# Side-chain replacements in a nanobody against a DUF503 protein

The starting design was a 123-residue nanobody (VHH), modelled against a DUF503 domain-containing protein from an Acidobacteriota bacterium.

Target sequence: MRSRVVTFSFRTDVSGERQDQILNEIAGWKQIEGASHLNRDAKLGLLQRLCYAYVSHDADTDDVVRRLNEFPEIETASEPPRRHL

Starting nanobody: QVQLVETGGGLVQAGGSLRLSCVASGGAFSDLRMGWFRQAPGKERDFVAGIDLANGKTYYQDSVKGRFTISRDNAKNTVYLQMNSLKPEDTAVYYCKAFSVGINVRPDFALVWGRGTLVTVSS

Modelled complex:
């Protein structure tokens, strides 16, 4: 089974340093295999705020989305549409 | 499969220092972030410090900035955490974790944690 992905974005007023702090905290959750910016070298503000988290195949993805949306720094979190066969 | 081994924990007086090591084996590590997390009894694991192995960028929890220093020795596949000016609230089991950064997830690094090393800081 492959890990599922949740995407999320930070609000525009959140510093890059604070974004990194939150990503590193999220990486410590038991349900999370890793979390990072979509493009870690992005220079554009829009792309700098887009992130993903890899959710363990045994974890409740809806619970991860709920926990992510509890951060005041996160504008939105959601599971992307699955690719059809 | 990547394996992580932590060493260097122990008992130390407040104001003292310890150096933790995390040795990684079983894979290529150049595109990983490695980090230290700590867990006090009854609490979730909290991030302490991290380092991107490709470019050496470091990250610190605010409560440890200026006291703890994370570093790497890529030739030895080892990450170190130098802990200075230790306080009783730093008491915890310290865990090392490695995970992929960027969009190219490597399945062999999923949920890779060390076994932990206990740090006790007495007042």
């Amino acid at each position: 089974m492959r890990s599922r992905v949740v995407t999320f974005s930070f609000r525009t007023d959140v510093s890059g340093e604070r974004q990194d702090q939150i990503l590193n905290e999220i990486a410590g959750w038991k349900q999370i295999e890793g979390a990072s910016h979509l493009n870690r070298d992005a220079k554009l503000g829009l792309l700098q705020r887009l992130c993903y988290a890899y959710v363990s195949h045994d974890a409740d993805t809806d619970d991860v989305v709920r926990r992510l949306n509890e951060f005041p720094e996160i504008e939105t979190a959601s599971e992307p549409p699955r690719r059809h066969l | 499969q990547v394996q992580l081994v932590e060493t260097g924990g122990g008992l130390v007086q407040a104001g003292g220092s310890l150096r933790l090591s995390c040795v990684a084996s079983g894979g290529a590590f150049s595109d990983l972030r490695m980090g230290w997390f700590r867990q006090a009894p009854g609490k979730e694991r909290d991030f302490v410090a991290g380092i991107d192995l490709a470019n050496g960028k470091t990250y610190y929890q605010d409560s440890v900035k200026g006291r703890f220093t994370i570093s790497r020795d890529n030739a030895k596949n080892t990450v170190y955490l130098q802990m200075n000016s230790l306080k009783p609230e730093d008491t915890a089991v310290y865990y090392c974790k490695a995970f992929s950064v960027g969009i190219n997830v490597r399945p062999d690094f999923a949920l890779v944690w060390g076994r932990g090393t206990l740090v006790t800081v007495s007042s």

All structures and binding effects here are computed estimates, untested by experiment. Numbering runs sequentially along each chain and follows no antibody scheme.

The nanobody's framework lay against a target helix, with F37, F47 and W113 covering the target's N24, E25, A27 and G28. Binder R33 hydrogen-bonded to target N24, and binder Y59 rested against target D20. Salt bridges joined the binder's E44, K57 and K65 to the target's R67, D20 and E17, respectively. CDR3 reached across the target's strands, meeting E33, G34, Y52 and Y54.

Each step modified the template, meaning the best design up to that point, and was judged against it.

## Step 1. I103F

With I103F in CDR3, predicted binding held about steady. Isoleucine had only grazed target L38, whereas the larger phenylalanine settled against it. That added hydrophobic contact was apparently too little to matter by itself, and the template kept I103.

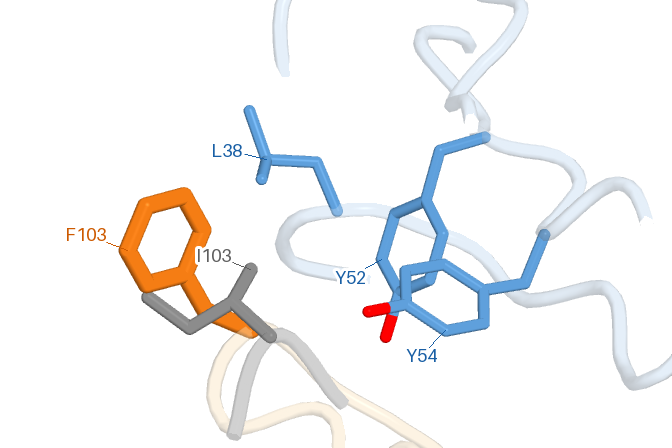
I103F near target L38, Y52 and Y54, with the old side chain in gray, the new one in orange and target residues in blue. These views use one predicted model apiece and draw its polar contacts as dashes; the text follows the consensus of the predictions, so the two can differ.

## Step 2. Y59M

Y59M in CDR2 sharply weakened predicted binding. Tyrosine had leaned against target D20 on the helix, and the methionine variant could not be placed reliably on the target. A flexible chain may be a poor substitute for a flat ring with a polar tip on this acidic surface. Y59 stayed.

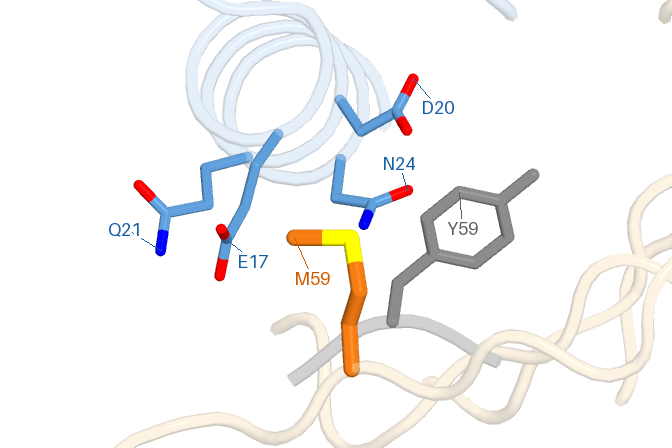
Y59M beside target E17, D20, Q21 and N24.

## Step 3. G102L

For G102L in CDR3, computed affinity fell below the template's. The glycine backbone had hydrogen-bonded to target Y52, but leucine left the binding arrangement uncertain. A branched, nonpolar side chain may have disturbed the loop while offering no hydrogen bond in return. The replacement was dropped.

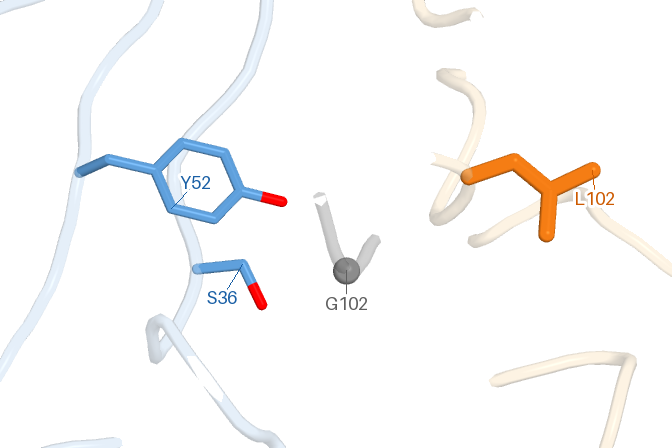
G102L laid onto the template's pose, with target S36 and Y52.

## Step 4. R33Y, G102L, I103L and L111Y

With R33Y in CDR1 and G102L, I103L and L111Y in CDR3, modelled binding weakened. In the template, R33 and G102 had hydrogen-bonded to target N24 and Y52, I103 had brushed target L38, and L111 had lain against target E33. The variant gave no dependable complex. G102L had already been unfavorable alone, so little could be learned about the other replacements, and none was kept.

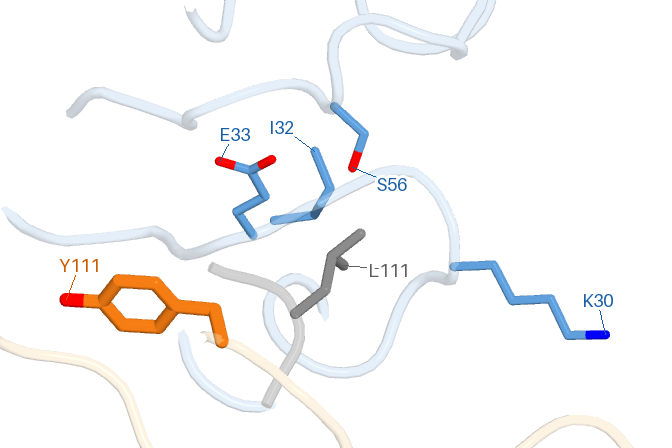
L111Y laid onto the template's pose, near target K30, I32, E33 and S56.

## Step 5. D31Y

D31Y in CDR1 lowered the expected affinity and was discarded. The aspartate had made no lasting contact with the target, yet the tyrosine variant lacked a well-defined binding position. The contacts did not explain this result.

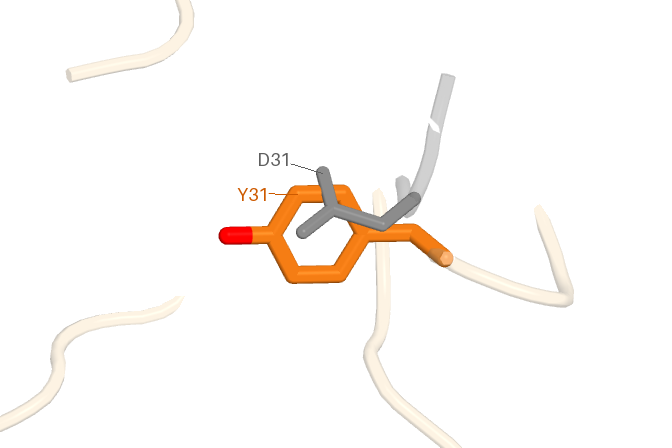
D31Y, with no target residue close enough to be drawn.

## Step 6. F99Y, V101I, I103F and F109P

For the CDR3 replacements F99Y, V101I, I103F and F109P, predicted affinity rose above the template's. Y99 preserved the ring's contact with target A27 and G34 and added a hydrogen bond to target N24, as its new hydroxyl allowed. V101 had only skimmed target S36, R40 and Y52, while I101 sat against S36. F103 lay against target L38 and Y52, and the backbones of both I101 and F103 hydrogen-bonded to Y52.

Position 109 had no stable target contact before or after, although proline may have stiffened the loop. Elsewhere, the binder's N104 backbone gained a hydrogen bond to target Y54, and binder V105 lost its contact with that residue. I103F alone had been neutral, so the gain presumably needed at least one of its companions. All four entered the template.

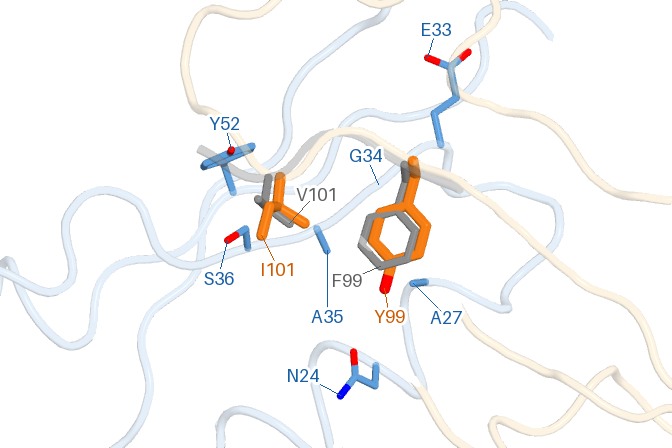
F99Y and V101I among target N24, A27, G34, S36 and Y52.

## Step 7. Y99I, G102K, P107Y and L111Q

With Y99I, G102K, P107Y and L111Q, all in CDR3, computed binding weakened greatly. No reliable complex emerged. Isoleucine removed the ring and hydroxyl that had served target A27, G34 and N24. The other replacements altered G102, bonded to target Y52; P107, at the fringe of target S3; and L111, against target E33. Losing Y99 was a plausible cause but was not isolated. The template stood.

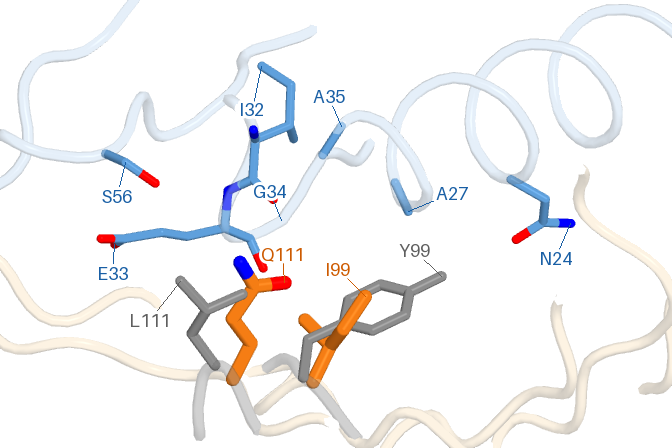
L111Q and Y99I laid onto the template's pose, with target N24, A27, E33 and G34.

## Step 8. R33K, Y59K, K97R and P107Q

R33K in CDR1, Y59K in CDR2, and K97R and P107Q in CDR3 together cut predicted binding severely. R33 had bonded to target N24, Y59 had covered target D20 and N24, and K97 had bonded to the target backbone at A27 and I32. P107 had hardly met the target. The variant's placement was uncertain, perhaps because lysine and arginine share a charge but differ in reach and hydrogen-bond geometry. The lost Y59 ring could equally have contributed. Nothing was carried forward.

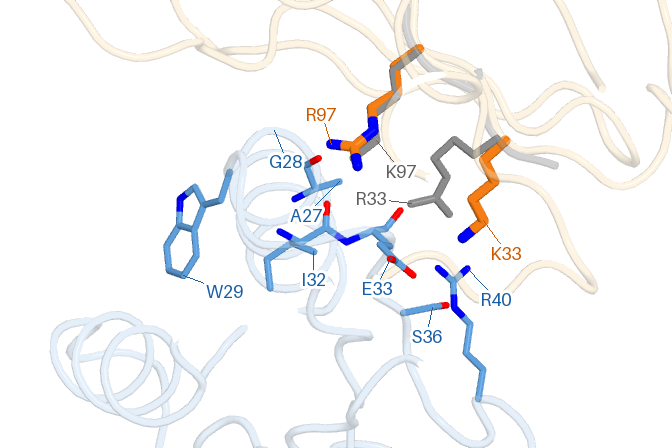
K97R and R33K laid onto the template's pose, near target A27, I32, S36 and R40.

## Step 9. R106G

For R106G in CDR3, modelled affinity dropped far below the template's. The arginine had no persistent target contact, so no lost interaction accounted for the variant's failure to settle on the target. Glycine may have made the loop too flexible. R106 was retained.

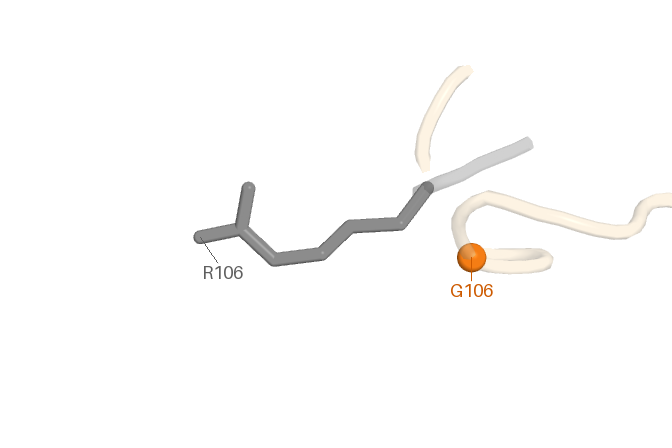
R106G, with no target residue within drawing range.

## Step 10. G102N

With G102N in CDR3, predicted binding improved greatly. Glycine's backbone bond to target Y52 gave way to one with target S36. The asparagine side chain also lay against target R40 and hydrogen-bonded to its backbone, while binder N104 lost its backbone bond to target Y54.

Asparagine is close to the earlier leucine in size, but its amide can pair with exposed backbone groups. That difference probably suited the polar target loop around R40. N102 joined the template.

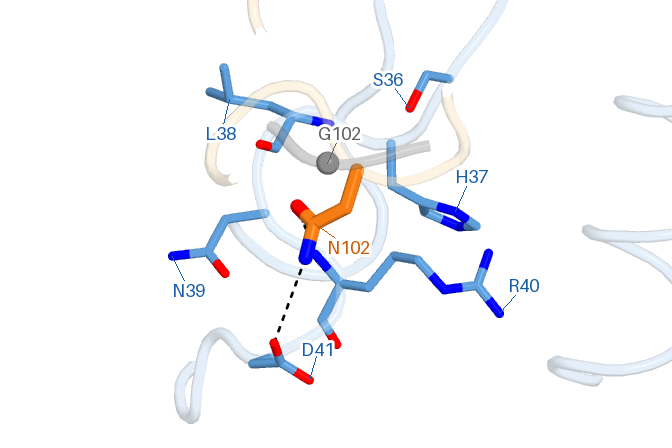
G102N, with the old binder laid onto the new pose, beside target S36, H37, L38, N39, R40 and D41.

## Step 11. R33N, I101T, N102V and F103I

R33N in CDR1, with I101T, N102V and F103I in CDR3, greatly reduced the expected affinity. By then R33 formed a salt bridge with target D20 as well as its bond to target N24. The I101 and N102 backbones bonded to target S36, and F103 paired with the backbone of target H37 while covering L38, Y52 and Y54.

The variant had no trustworthy placement. Valine could not reproduce the amide's bond to target R40, and three consecutive beta-branched residues may have reshaped the loop. The whole set was rejected.

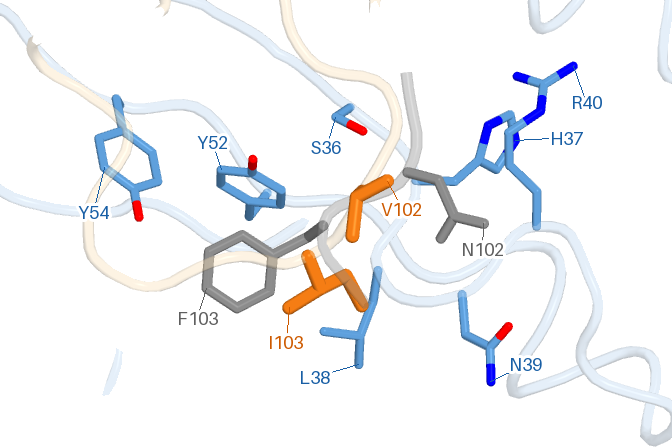
F103I and N102V laid onto the template's pose, with target S36, H37, L38, R40, Y52 and Y54.

## Step 12. Y59W

For Y59W in CDR2, computed affinity declined. Tryptophan kept the contact with target D20 and extended to Q21, and binder K57 gained a salt bridge with target E17. These added contacts did not explain the decline. Taken with Y59M, the result suggested a preference for tyrosine's particular size and polarity, and Y59 remained.

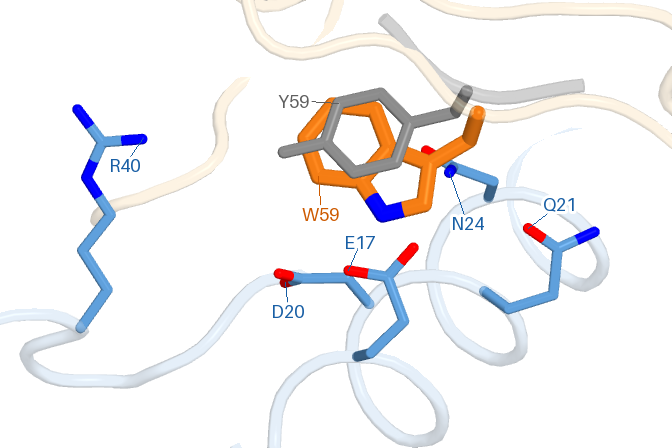
Y59W near target E17, D20, Q21, N24 and R40.

## Step 13. L111N

With L111N in CDR3, modelled binding improved. Leucine had simply rested against target E33. Asparagine maintained that contact and added a hydrogen bond to the E33 backbone. A short amide probably suited this charged stretch of strand better than a hydrocarbon did. N111 was carried into the template.

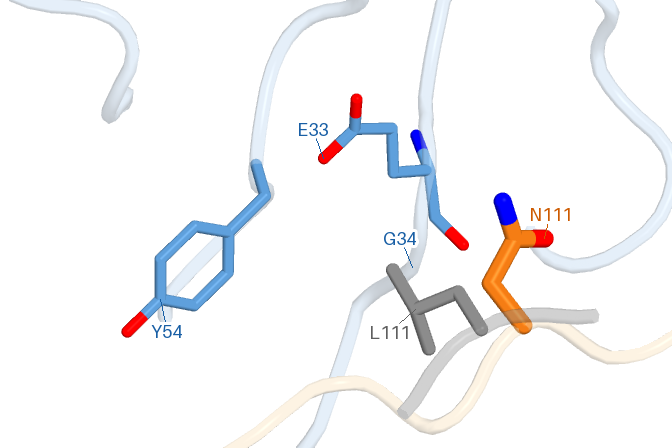
L111N beside target E33, G34 and Y54.

## Step 14. R33K

R33K in CDR1 weakened predicted binding substantially. Arginine had engaged target D20 and N24 together, despite the like charge of nearby target R40. With lysine, the complex could not be modelled with confidence. Its single amino group may have been unable to reproduce the bonding of the broad guanidinium group, so keeping the charge was not enough. R33 stayed.

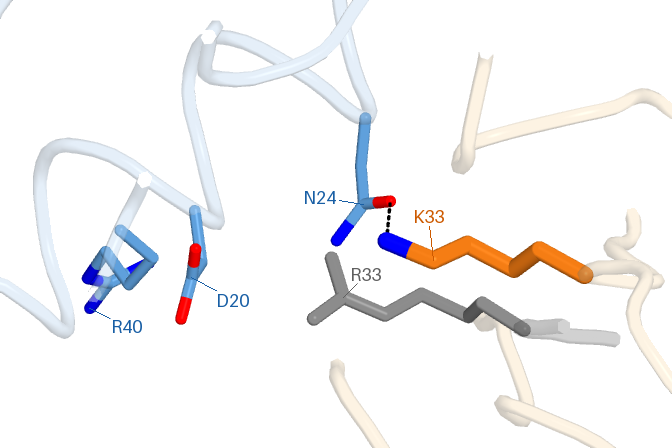
R33K with target D20, N24 and R40.

## Step 15. R33N, N102R, P107V and D108G

For R33N in CDR1 with N102R, P107V and D108G in CDR3, predicted affinity was about level with the template's. N33 kept the bond to target N24, shedding both the D20 salt bridge and the like-charge approach to R40. N102 had bonded to target S36, R40 and by now D41, whereas R102 only brushed S36 and H37. V107 lost proline's faint contact with target Y54, and position 108 remained clear of the target.

Binder I101 also lost its backbone bonds to target S36 and R40, and F103 left target A35. Binder F47 and Y59 gained contact with target E25 and Q21, respectively, while K57 came near the like charge of target R40. Gains on the helix may have offset some losses, but the contacts did not fully explain the tie. The template was unchanged.

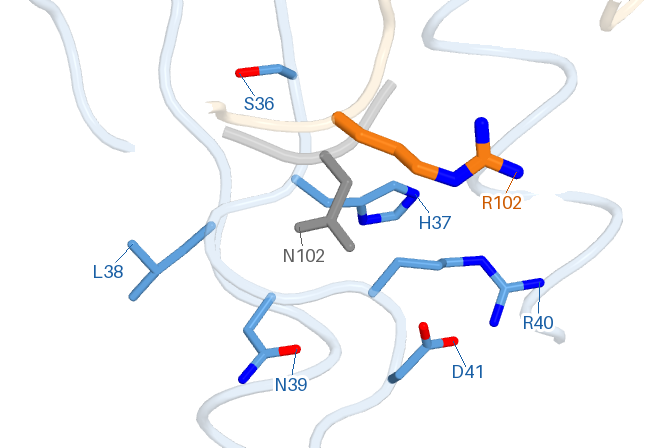
N102R beside target S36, H37, L38, N39, R40 and D41.

## Step 16. Y59H, I101H, F103S and N104Q

With Y59H in CDR2 and I101H, F103S and N104Q in CDR3, computed binding weakened sharply. H59 still met target D20, but H101 lacked the backbone bonds to target S36 and R40. F103 had covered target A35, S36, L38, Y52 and Y54 and paired with the H37 backbone; the small serine reached only Y52. N104 had paired with the backbone of target L38 and rested against N39, both of which Q104 merely grazed.

The loss of backbone bonds suggested that these side chains had helped hold CDR3 in position, although their separate roles were unresolved. None of the replacements was adopted.

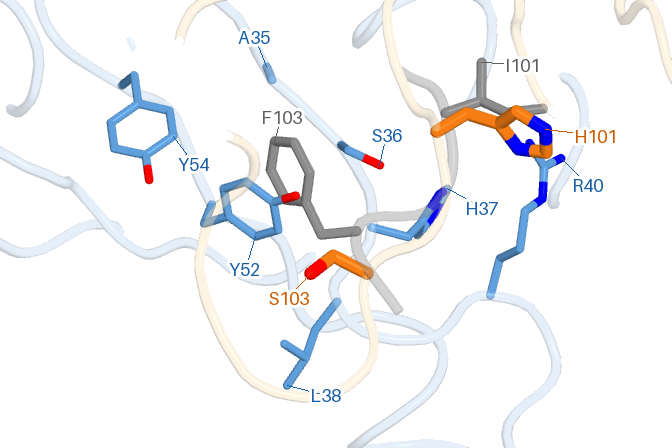
F103S and I101H among target A35, S36, H37, L38, R40, Y52 and Y54.

## Step 17. Y99R, I101K, F103L and P109Q

Y99R, I101K, F103L and P109Q, all in CDR3, caused a large fall in predicted binding. The variant had no clear position on the target. It removed the Y99 ring and hydroxyl at target A27 and N24, shrank the side chain covering target L38, Y52 and Y54, and replaced a proline that now lay against target E33 and Y54. It also put lysine where I101 had bonded to target S36 and R40, possibly causing charge repulsion. No single cause could be assigned, and the template was kept.

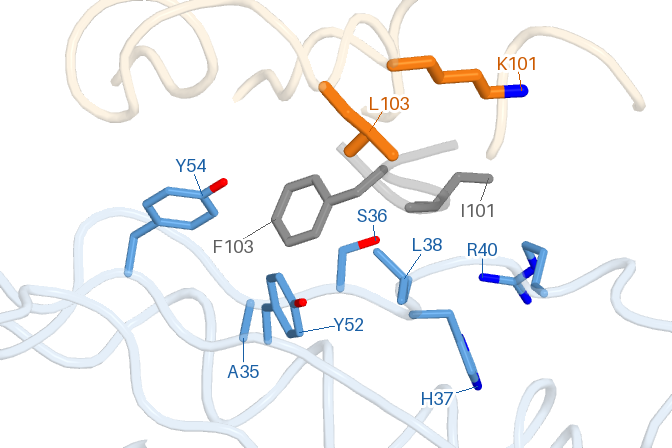
F103L and I101K laid onto the template's pose, near target S36, L38, R40, Y52 and Y54.

## The final design

The best design was the template from step 13, carrying F99Y, V101I, G102N, I103F, F109P and L111N. Its predicted binding was far better than the start's, and its interface was modelled with confidence.

Final nanobody: QVQLVETGGGLVQAGGSLRLSCVASGGAFSDLRMGWFRQAPGKERDFVAGIDLANGKTYYQDSVKGRFTISRDNAKNTVYLQMNSLKPEDTAVYYCKAYSINFNVRPDPANVWGRGTLVTVSS

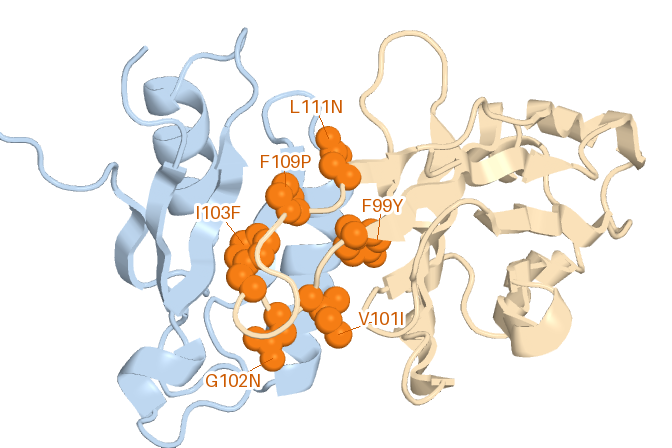
The final complex, with the target in pale blue, the binder in pale orange and side chains that differ from the start as orange spheres.

## What the predictions favored

Along the target's strand and loop from A35 to D41, the predictions favored backbone pairing by binder residues 101 to 104, supported by well-fitted side chains. The clearest single gain came from a short amide, N102, which bonded to target R40 and D41, although a variant with arginine there tied amid other changes. A second amide, N111, suited the backbone of target E33. Aromatic F103 covered target L38, Y52 and Y54, and was favored as part of a set with Y99, I101 and P109.

On the helix, the models favored binder Y59 against target D20 and hydrogen-bonding side chains at 33 and 99 facing target N24. Arginine served at 33, and asparagine was tolerated in one combination. Binder F37, F47 and W113 supplied aromatic cover around target N24, A27 and G28, while K97 bonded to the A27 backbone and E44 paired with target R67. Of these last five positions, only 97 was varied, and never alone.

The predictions argued against lysine at 33, methionine or tryptophan at 59, and leucine at 102, as well as sets that changed residues 101 and 103 together once CDR3 was paired with the target strand. They also disfavored D31Y and R106G, so a residue without a steady target contact was not necessarily free to change.